How does a small helical protein hold onto a surface where oily side chains lie among flexible, positively charged lysines? It has to cover the nonpolar parts while leaving charged and polar groups either a partner or access to water. That is the problem posed here by a thiol:disulfide interchange protein from Thalassomonas.

Target sequence: MLKKIFLSLALTVASVTTVMAQEFTLGEHYIEIEGQKSTKKEIVEYFSFYCPHCFRQEPFMEEIKASLPPGASFKKNHVNGMPGASNEIQGALTKAMITAKQLGLEKTIIPAIFNRIHVSKKGFSSPQDVRQLFAEQGVEGDKFNKIYNSFTVNMTQKKMQKNTSALRSQGISTVPTLIINGKYKPVSNKIKGKEQYLALVQYLLNKA

Starting minibinder, 66 residues: MKTFEEFKKEYKAENGVDEATAEALFFLKSLFEYPGFDEEDLEEALKYLKGQDIDMKIFEEFLKSQ

Computed backbone of the complex, before any changes:
Amino acid sequence: MLKKIFLSLALTVASVTTVMAQEFTLGEHYIEIEGQKSTKKEIVEYFSFYCPHCFRQEPFMEEIKASLPPGASFKKNHVNGMPGASNEIQGALTKAMITAKQLGLEKTIIPAIFNRIHVSKKGFSSPQDVRQLFAEQGVEGDKFNKIYNSFTVNMTQKKMQKNTSALRSQGISTVPTLIINGKYKPVSNKIKGKEQYLALVQYLLNKA
Amino acid sequence: MKTFEEFKKEYKAENGVDEATAEALFFLKSLFEYPGFDEEDLEEALKYLKGQDIDMKIFEEFLKSQ
């Protein structure tokens, strides 16, 4: 009687494991990238402000961010070398995003940048347009300059460029791209809708 | 994560440090929150901080907690 109970429990465990393995397949729904796996649960979105698809996906990115378990993070990596603006402008927008995070203004500044490019079509003609955007949000010029030109904003920008280059050296240059736990990349064209994409993100966040 | 102004206000009040020290610590903490930070980046940050007139002991304690 006791041996039959243990055998039944073992079969139940095996059935659960089999179902989990059949939902998402390495090499089909996601790939592994080269790099060291993160010690924390994290999502990094690689994107460009000049990418129209990145703009359209912003509501879905907020949905992913809202679905994170406690202790997990969602971070943005603004890429360089995209069409639509000079390298100087793209670099200025990277620094703008980092500055906005440090000021607690991401929810205001990030949409304002996207809207200026894709909705009003004003775009950015120089880095001074970034300072003006922050002034319109009530950020005093000396405060903006202190943070925007800080050592940390400059180092973070350099790190975003290094991370972008590391992905590009592996043939990963499309935006938007998610990297989960520093290791896993969803294969978007193999995912059937937003609900399955959210499920894959949760699966990869929890993957050891 | 706390914003720049939130961190400065709280840290100055709790520890009795000047504004420059609180700002430098916030910037260092913000850097460590970004993924992919490595030993080379740490060396560059420490080289910069050593050029500042601030109490390095606070930064050493922060780095040990990472």
């Amino acid at each position: 009687m006791l041996k039959k109970i243990f055998l039944s429990l073992a079969l139940t465990v095996a059935s659960v494991t089999t179902v989990m393995a059949q939902e998402f397949t390495l090499g089909e729904h996601y790939i592994e990238i080269e790099g060291q796996k993160s010690t924390k649960k994290e999502i990094v979105e690689y994107f460009s402000f000049y990418c129209p698809h990145c703009f359209r996906q912003e509501p879905f990115m907020e949905e992913i961010k809202a679905s994170l378990p406690p202790g997990a993070s969602f971070k943005k990596n603004h890429v360089n070398g995209m069409p639509g603006a000079s390298n100087e402008i793209q670099g200025a927008l990277t620094k703008a995003m980092i500055t906005a995070k440090q000021l607690g203004l991401e929810k205001t500044i990030i949409p304002a940048i996207f809207n200026r490019i894709h909705v009003s079509k004003k775009g950015f003609s120089s880095p001074q347009d970034v300072r003006q955007l922050f002034a319109e949000q009530g950020v005093e010029g000396d405060k903006f300059n202190k943070i925007y030109n800080s050592f940390t904003v400059n180092m973070t920008q350099k790190k975003m460029q290094k991370n972008t280059s590391a992905l590009r050296s592996q043939g990963i240059s499309t935006v938007p791209t998610l990297i989960i736990n520093g290791k896993y990349k969803p294969v978007s064209n193999k995912i059937k809708g937003k609900e399955q994409y959210l499920a894959l993100v949760q699966y990869l966040l929890n993957k050891a | 994560m706390k914003t720049f102004e939130e961190f400065k206000k709280e840290y100055k009040a709790e520890n009795g440090v000047d504004e420059a020290t609180a700002e430098a610590l916030f910037f260092l903490k913000s850097l460590f929150e970004y993924p992919g930070f490595d030993e080379e980046d740490l060396e560059e940050a420490l080289k910069y901080l050593k050029g500042q007139d601030i109490d390095m002991k606070i930064f050493e304690e922060f780095l040990k907690s990472q």

Every structure and binding effect described here is a computational prediction, not a measurement. Each variant is made from the working design, meaning the best so far, and is compared with it.

## Variant 1: Glu40→Ile

Q: What's the verdict on Glu40→Ile, in the binder's third helix?

A: Neutral, with predicted binding about unchanged. The mutation trades a negative charge for a branched hydrocarbon, but neither the starting design nor this variant can be placed reliably on the target, so there are no contacts to interpret. Glu40 stays.

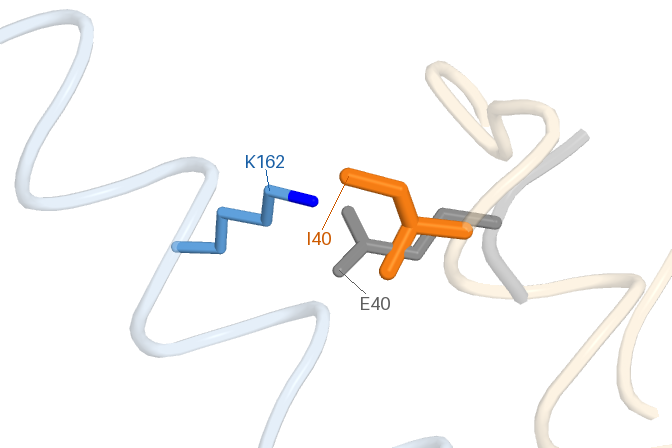
Glu40→Ile with target Lys162, showing the old side chain in gray, the new one in orange and the target in blue. Throughout, dashed lines are the polar contacts of just the one model drawn; the text follows the consensus of the predictions, so the two can differ.

## Variant 2: Glu5→Asp

Q: Does Glu5→Asp, in the first helix, reduce the binder's hold on the target?

A: No, the predicted hold becomes firmer. The binder's placement, previously uncertain, is now well defined, and Asp5 forms a salt bridge with target Lys143. Aspartate keeps the charge on a chain one methylene shorter, which may leave less flexibility to surrender on pairing. This becomes the working design.

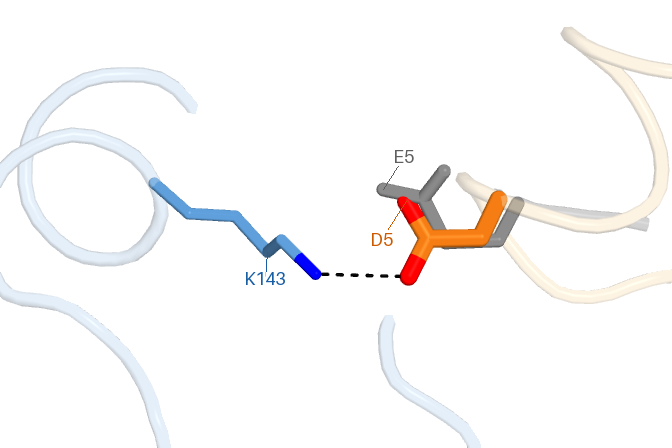
Glu5→Asp with target Lys143.

## Variant 3: Glu33→Leu

Q: Would Glu33→Leu, at the end of the binder's second helix, disrupt binding?

A: No, modelled binding looks undisturbed. Both residues make a backbone hydrogen bond to target Lys75. A bond through the main chain needs no particular side chain, which probably explains the tolerance. Glu33 is retained.

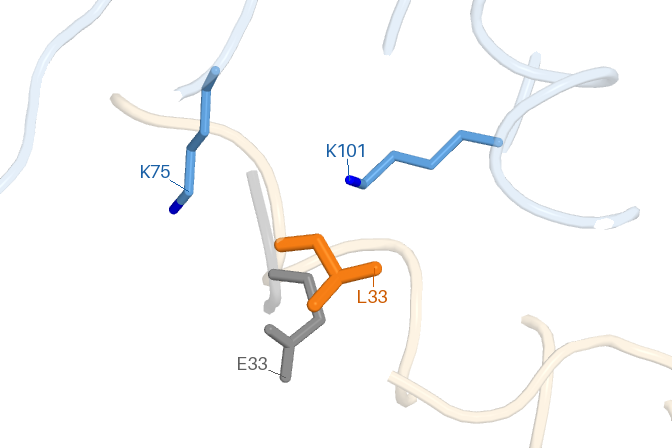
Glu33→Leu with target Lys75 and Lys101.

## Variant 4: Tyr48→Glu

Q: Does Tyr48→Glu, in the third helix, disrupt the binder's association with the target?

A: No, association is predicted to improve. Tyrosine rests against target Phe151, and so does glutamate, so the contacts alone do not explain the gain. Possibly glutamate's methylenes cover the ring well enough while its charge suits the lysine-rich surroundings. Glu48 joins Asp5 in the working design.

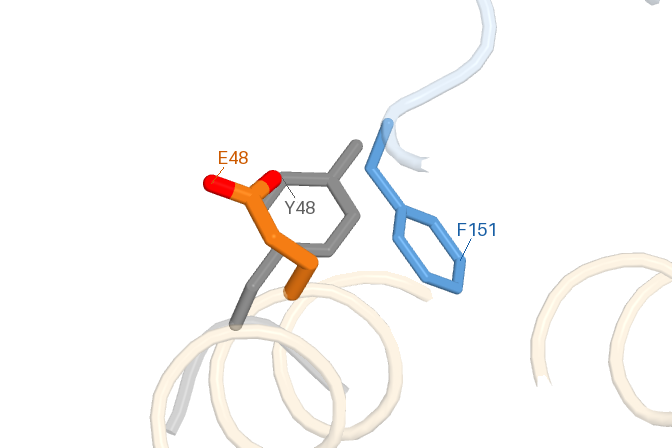
Tyr48→Glu with target Phe151.

## Variant 5: Ser30→Val

Q: Pick the word for binding after Ser30→Val, in the binder's second helix: stronger or weaker?

A: Weaker, by a large predicted margin. Ser30 only grazes target Gln102 and Thr152. Valine presses against Gln102, but binder Phe4 loses its contact with target Lys143. The branched side chain may be too bulky here, nudging other parts of the interface apart. Ser30 stays.

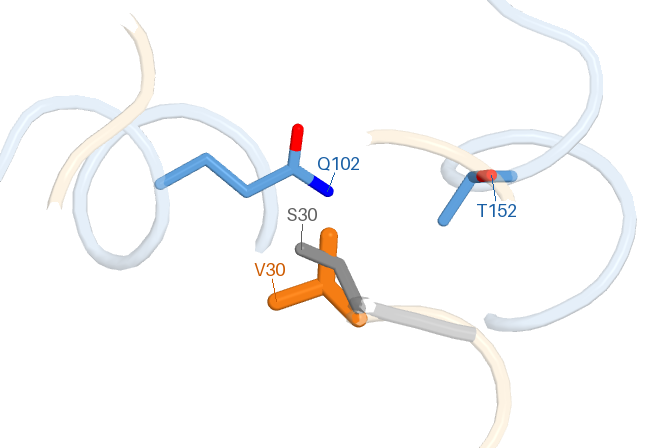
Ser30→Val with target Gln102 and Thr152.

## Variant 6: Phe27→Ser

Q: What's the verdict on Phe27→Ser, in the binder's second helix?

A: Very unfavourable, with much weaker predicted binding. Phe27 lies across target Lys146, Ile147, Ser150 and Phe151 and makes a backbone hydrogen bond to Thr152. Serine touches and hydrogen-bonds to Thr152 alone.

Binder Phe4, Glu23 and Leu31 also lose contacts. New ones, such as binder Pro35 against target Val44, apparently cannot replace the broad cover of an aromatic ring. Phe27 is kept.

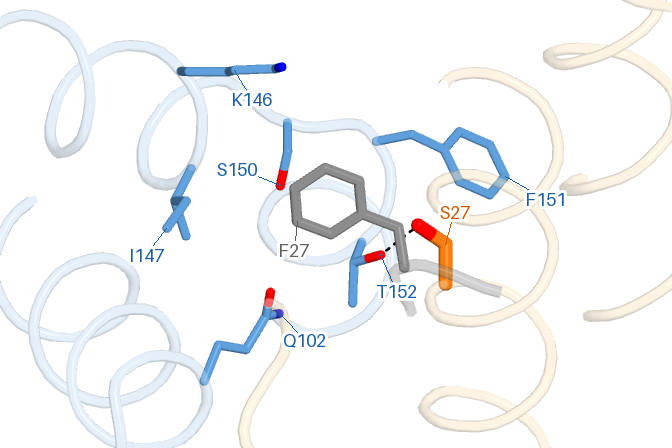
Phe27→Ser with target Gln102, Lys146, Ile147, Ser150, Phe151 and Thr152.

## Variant 7: Ala45→Val

Q: Does Ala45→Val, in the third helix, loosen the binder's hold?

A: Yes, the computed hold is greatly reduced. Alanine nestles against target Phe151 and Met155, whereas valine merely brushes Met155. Binder Phe37 leaves target Met155 and Thr156, and binder Met1 leaves target Lys101, although binder Asp41 gains a salt bridge with target Lys162. A larger residue making less contact suggests a space too tight to admit it. Ala45 remains.

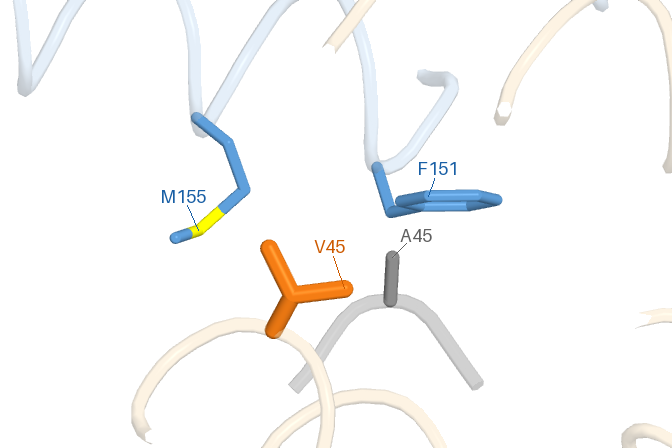
Ala45→Val with target Phe151 and Met155.

## Variant 8: Phe4→Glu

Q: Would Phe4→Glu, in the binder's first helix, disrupt binding?

A: Yes, predicted binding is severely disrupted. Phe4 sits against target Lys143 and Ile147, and its main chain hydrogen-bonds to that of target Gln102. With glutamate, the binder no longer has a dependable placement. An acid near a lysine can look attractive, but the likely need here is nonpolar surface against Ile147. The mutation is dropped.

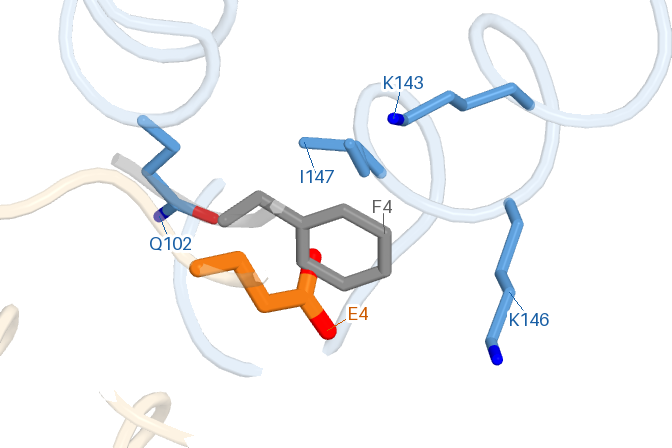
Phe4→Glu with target Gln102, Lys143, Lys146 and Ile147.

## Variant 9: Ser30→Val and Leu31→Ile

Q: Do Ser30→Val and Leu31→Ile, neighbours in the binder's second helix, disrupt association?

A: Yes, modelled association suffers heavily. Val30 leans on target Gln102 and Thr152, which serine only skims, and Ile31 adds target Phe151 to leucine's contacts with Thr152 and Met155. Yet binder Phe4, Phe27 and Ala45 lose their respective contacts with target Lys143, Lys146 and Phe151. Local gains seem to cost the wider fit. Ser30→Val does similar harm alone, so the isoleucine's share is unclear. Neither is kept.

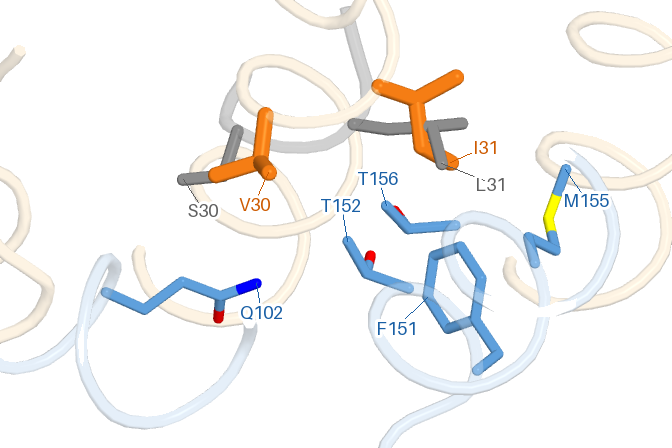
Ser30→Val and Leu31→Ile with target Gln102, Phe151, Thr152, Met155 and Thr156.

## Variant 10: Tyr34→Ala and Asp38→Glu

Q: Is binding stronger or weaker with Tyr34→Ala and Asp38→Glu, in the loop between the binder's second and third helices?

A: Stronger, according to the prediction. Tyr34 contacts target Lys75, Thr156, Lys159 and Met160 and hydrogen-bonds to Asn77, while alanine keeps only Thr156. Neither acid at binder position 38 has a lasting target contact.

The neighbours rearrange. Binder Pro35 moves from target Glu42 and Lys75 to Val44 and Asn77, and binder Glu33 exchanges its backbone bond to target Lys75 for a salt bridge with Lys101. Removing the ring may let the loop settle better, but neither mutation is tested alone, so neither can take the credit. Both enter the working design.

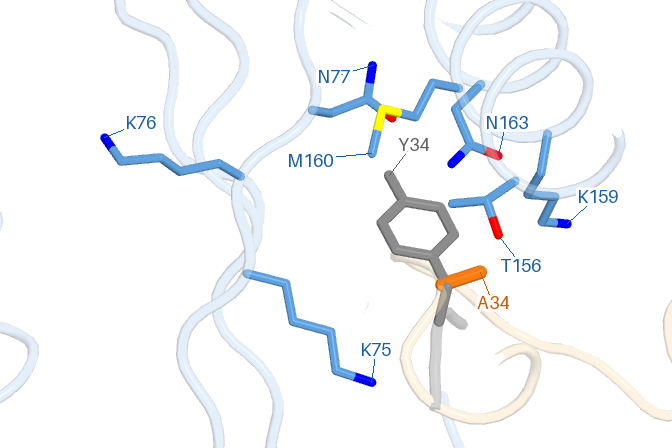
Tyr34→Ala with target residues including Lys75, Asn77, Thr156, Lys159 and Met160.

## Variant 11: Phe27→Ser and Leu31→Ile

Q: What's the verdict on pairing Phe27→Ser with Leu31→Ile in the binder's second helix?

A: Unfavourable, with a large predicted loss of binding. Ser27 hydrogen-bonds to target Thr152 and touches Phe151, but gives up the ring's contacts with Ile147 and Ser150. Ile31 adds target Met155, while binder Met1 and Ser30 come away from target Gln102. The result fits the earlier cost of removing Phe27, and isoleucine offers no evident rescue. Both are discarded.

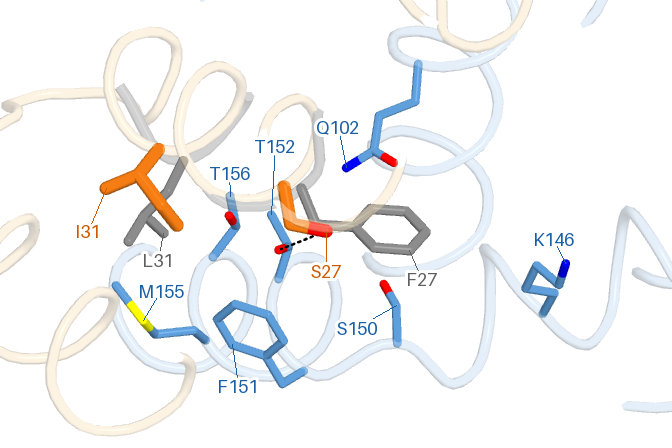
Phe27→Ser and Leu31→Ile with target residues including Ser150, Phe151, Thr152 and Met155.

## Variant 12: Ser30→Val

Q: With the new loop in place, does Ser30→Val reduce the binder's hold?

A: Yes, the expected hold is reduced. Serine now sits against target Gln102, and valine reaches Thr152 as well. However, binder Met1 loses Gln102, binder Glu33 loses its salt bridge with target Lys101, and binder Gly36 loses its backbone bond to target Glu42. A new salt bridge from binder Glu38 to target Lys159 does not appear to compensate. Again, bulk here seems to unsettle other contacts, and Ser30 stays.

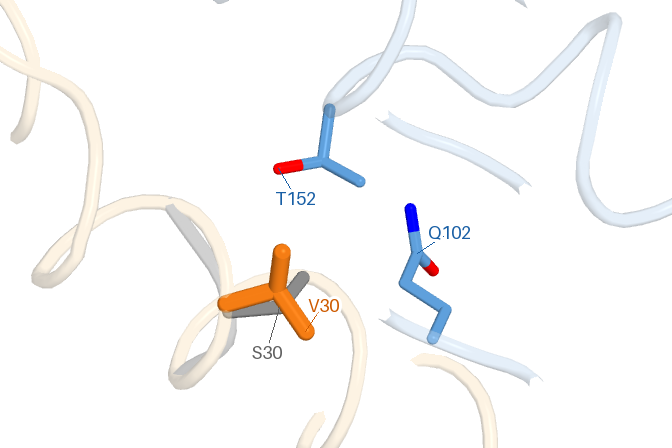
Ser30→Val with target Gln102 and Thr152.

## Variant 13: Asp5→Glu and Asp53→Gly

Q: Would Asp5→Glu in the binder's first helix, together with Asp53→Gly in the loop after its third, disrupt binding?

A: Yes, computed binding weakens. Glu5 keeps the salt bridge with target Lys143 and also lies against that residue, while binder position 53 has no persistent target contact either way. These contacts do not explain the loss. It agrees with the earlier preference for Asp5, but glycine could also loosen the loop. Both aspartates are retained.

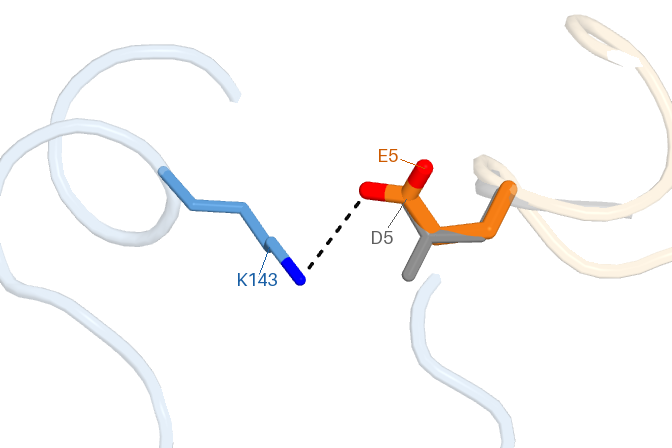
Asp5→Glu with target Lys143.

## Variant 14: Phe27→Ser

Q: Does Phe27→Ser alone disrupt the current working design's association with the target?

A: Yes, predicted association is greatly disrupted. The backbone hydrogen bond to target Thr152 survives, but the ring's packing against Ile147, Ser150 and Thr152 disappears. Binder Met1 also leaves target Lys101 and Gln102, and binder Ala34 leaves target Thr156. The ring appears to steady the interface well beyond its own neighbours, and it is kept.

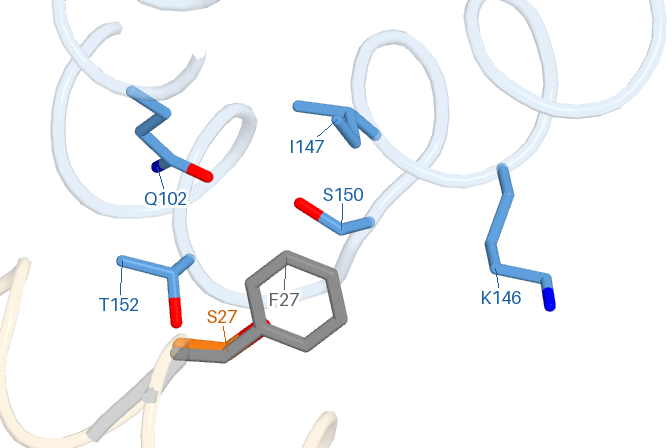
Phe27→Ser with target Gln102, Lys146, Ile147, Ser150 and Thr152.

## Variant 15: Leu49→Val

Q: Which word fits binding after Leu49→Val, in the binder's third helix: stronger or weaker?

A: Weaker, as modelled. Leucine rests on target Phe151, which the shorter valine scarcely reaches. Binder Glu44 gains a salt bridge with target Lys158, apparently too little to compensate. Reach probably matters here, and valine's lower preference for helices may add to the cost. Leu49 remains.

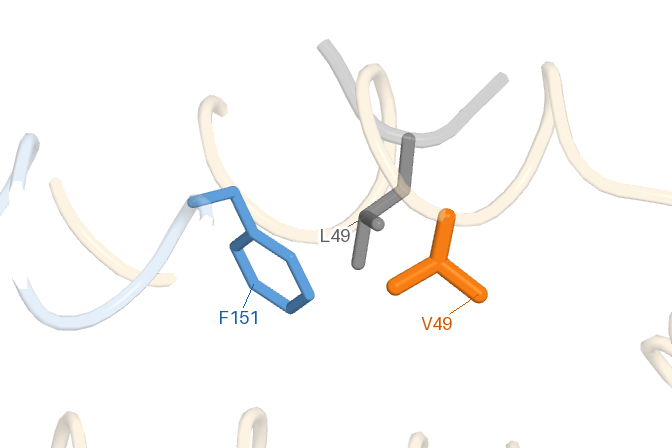
Leu49→Val with target Phe151.

## Variant 16: Leu31→Ile and Phe32→Met

Q: What's the verdict on Leu31→Ile with Phe32→Met, both in the binder's second helix?

A: Unfavourable, with weaker predicted binding. Ile31 adds target Met155 to leucine's contact with Thr152, and Met32, like phenylalanine, hardly meets target Lys75. Binder Ser30 and Ala34 part from target Gln102 and Thr156 respectively, and binder Glu33 loses its salt bridge with target Lys101. Branching close to the backbone at position 31 might shift the helix, but the two mutations' effects cannot be separated. Neither is adopted.

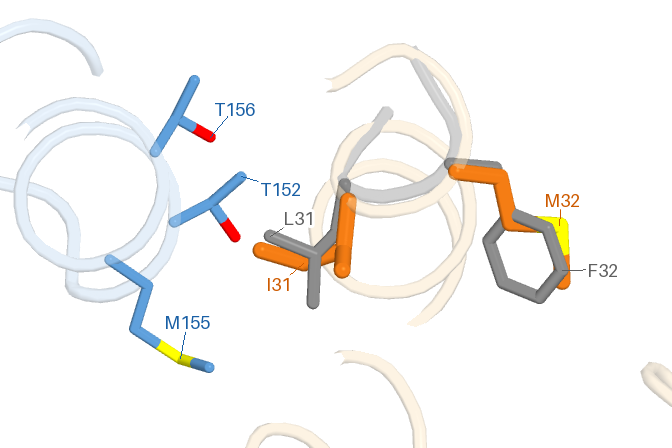
Leu31→Ile and Phe32→Met with target Thr152, Met155 and Thr156.

## Variant 17: Phe27→Ser and Ile54→Gln

Q: Does Phe27→Ser, combined with Ile54→Gln in the loop after the third helix, reduce the binder's hold?

A: Yes, the predicted hold falls sharply. Ser27 keeps only the backbone bond to target Thr152, and binder Met1 and Thr3 lose their contacts along target Lys101, Gln102 and Leu103. Neither residue at binder position 54 engages the target consistently. Phe27→Ser alone is comparably damaging, so the missing ring is probably explanation enough. The working design is unchanged.

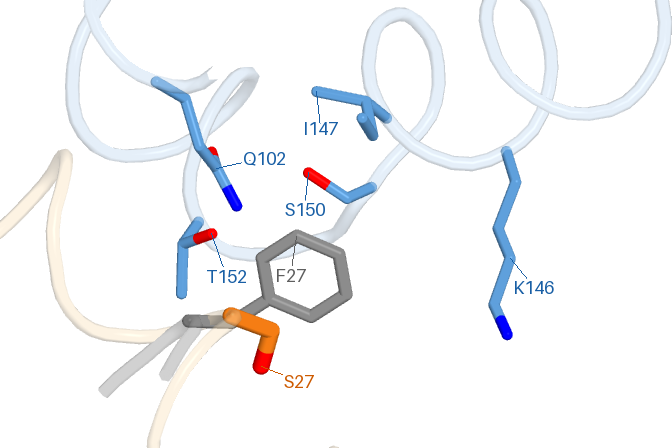
Phe27→Ser with target Gln102, Lys146, Ile147, Ser150 and Thr152.

## Variant 18: Phe27→Ser and Ser30→Val

Q: Would Phe27→Ser and Ser30→Val, about a helical turn apart in the binder, disrupt binding?

A: Yes, binding is predicted to weaken. Of the ring's partners, Ser27 retains only target Thr152, while Val30 adds target Lys101 to serine's contact with Gln102. The binder shifts, bringing its Phe4 against target Gln102 and Leu103 as its Met1 and Thr3 lose their contacts there. This repositioning may be why the loss is milder than with Phe27→Ser alone. Neither mutation is carried forward.

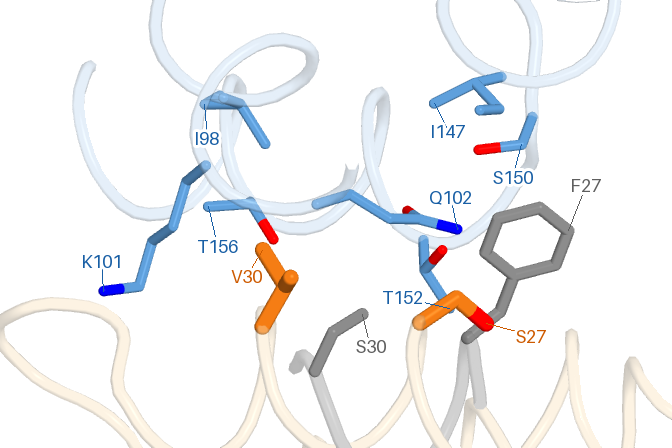
Phe27→Ser and Ser30→Val with target residues including Lys101, Gln102, Ile147, Ser150 and Thr152.

## What this target wants from a binder

The best design overall is variant 10, carrying Glu5→Asp, Tyr34→Ala, Asp38→Glu and Tyr48→Glu. Its predicted binding is far better than the starting design's, and its interface is modelled with confidence.

Final sequence: MKTFDEFKKEYKAENGVDEATAEALFFLKSLFEAPGFEEEDLEEALKELKGQDIDMKIFEEFLKSQ

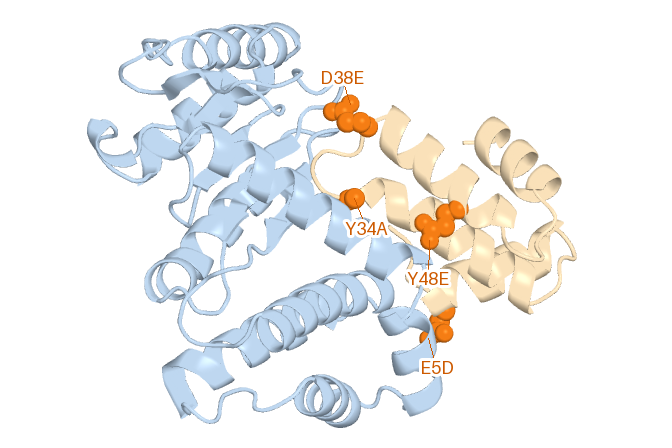
The final complex, with the target pale blue, the binder pale orange and the side chains that differ from the start as orange spheres.

The predictions favor aromatic anchors at binder positions 4 and 27, both against target Ile147. Around target Phe151 they favor a small Ala45, a longer nonpolar Leu49, and glutamate over tyrosine at binder position 48. Position 30 does better as serine than as valine. In the binder's loop, Ala34 and Glu38 are favored as a pair, with Pro35 against target Val44, Asn77 and Met160 and Gly36 supplying backbone hydrogen bonds.

Acids complete the modelled interface: binder Asp5, Glu23, Glu33 and Asp41 pair with target Lys143, Lys146, Lys101 and Lys159 respectively, and the shorter acid is preferred at position 5.

The predictions argue against replacing either aromatic anchor with a small polar or charged residue, crowding positions 30 or 45 with valine, or shortening Leu49. An extra salt bridge or local contact is no sign of better predicted binding when it comes at the expense of the wider fit.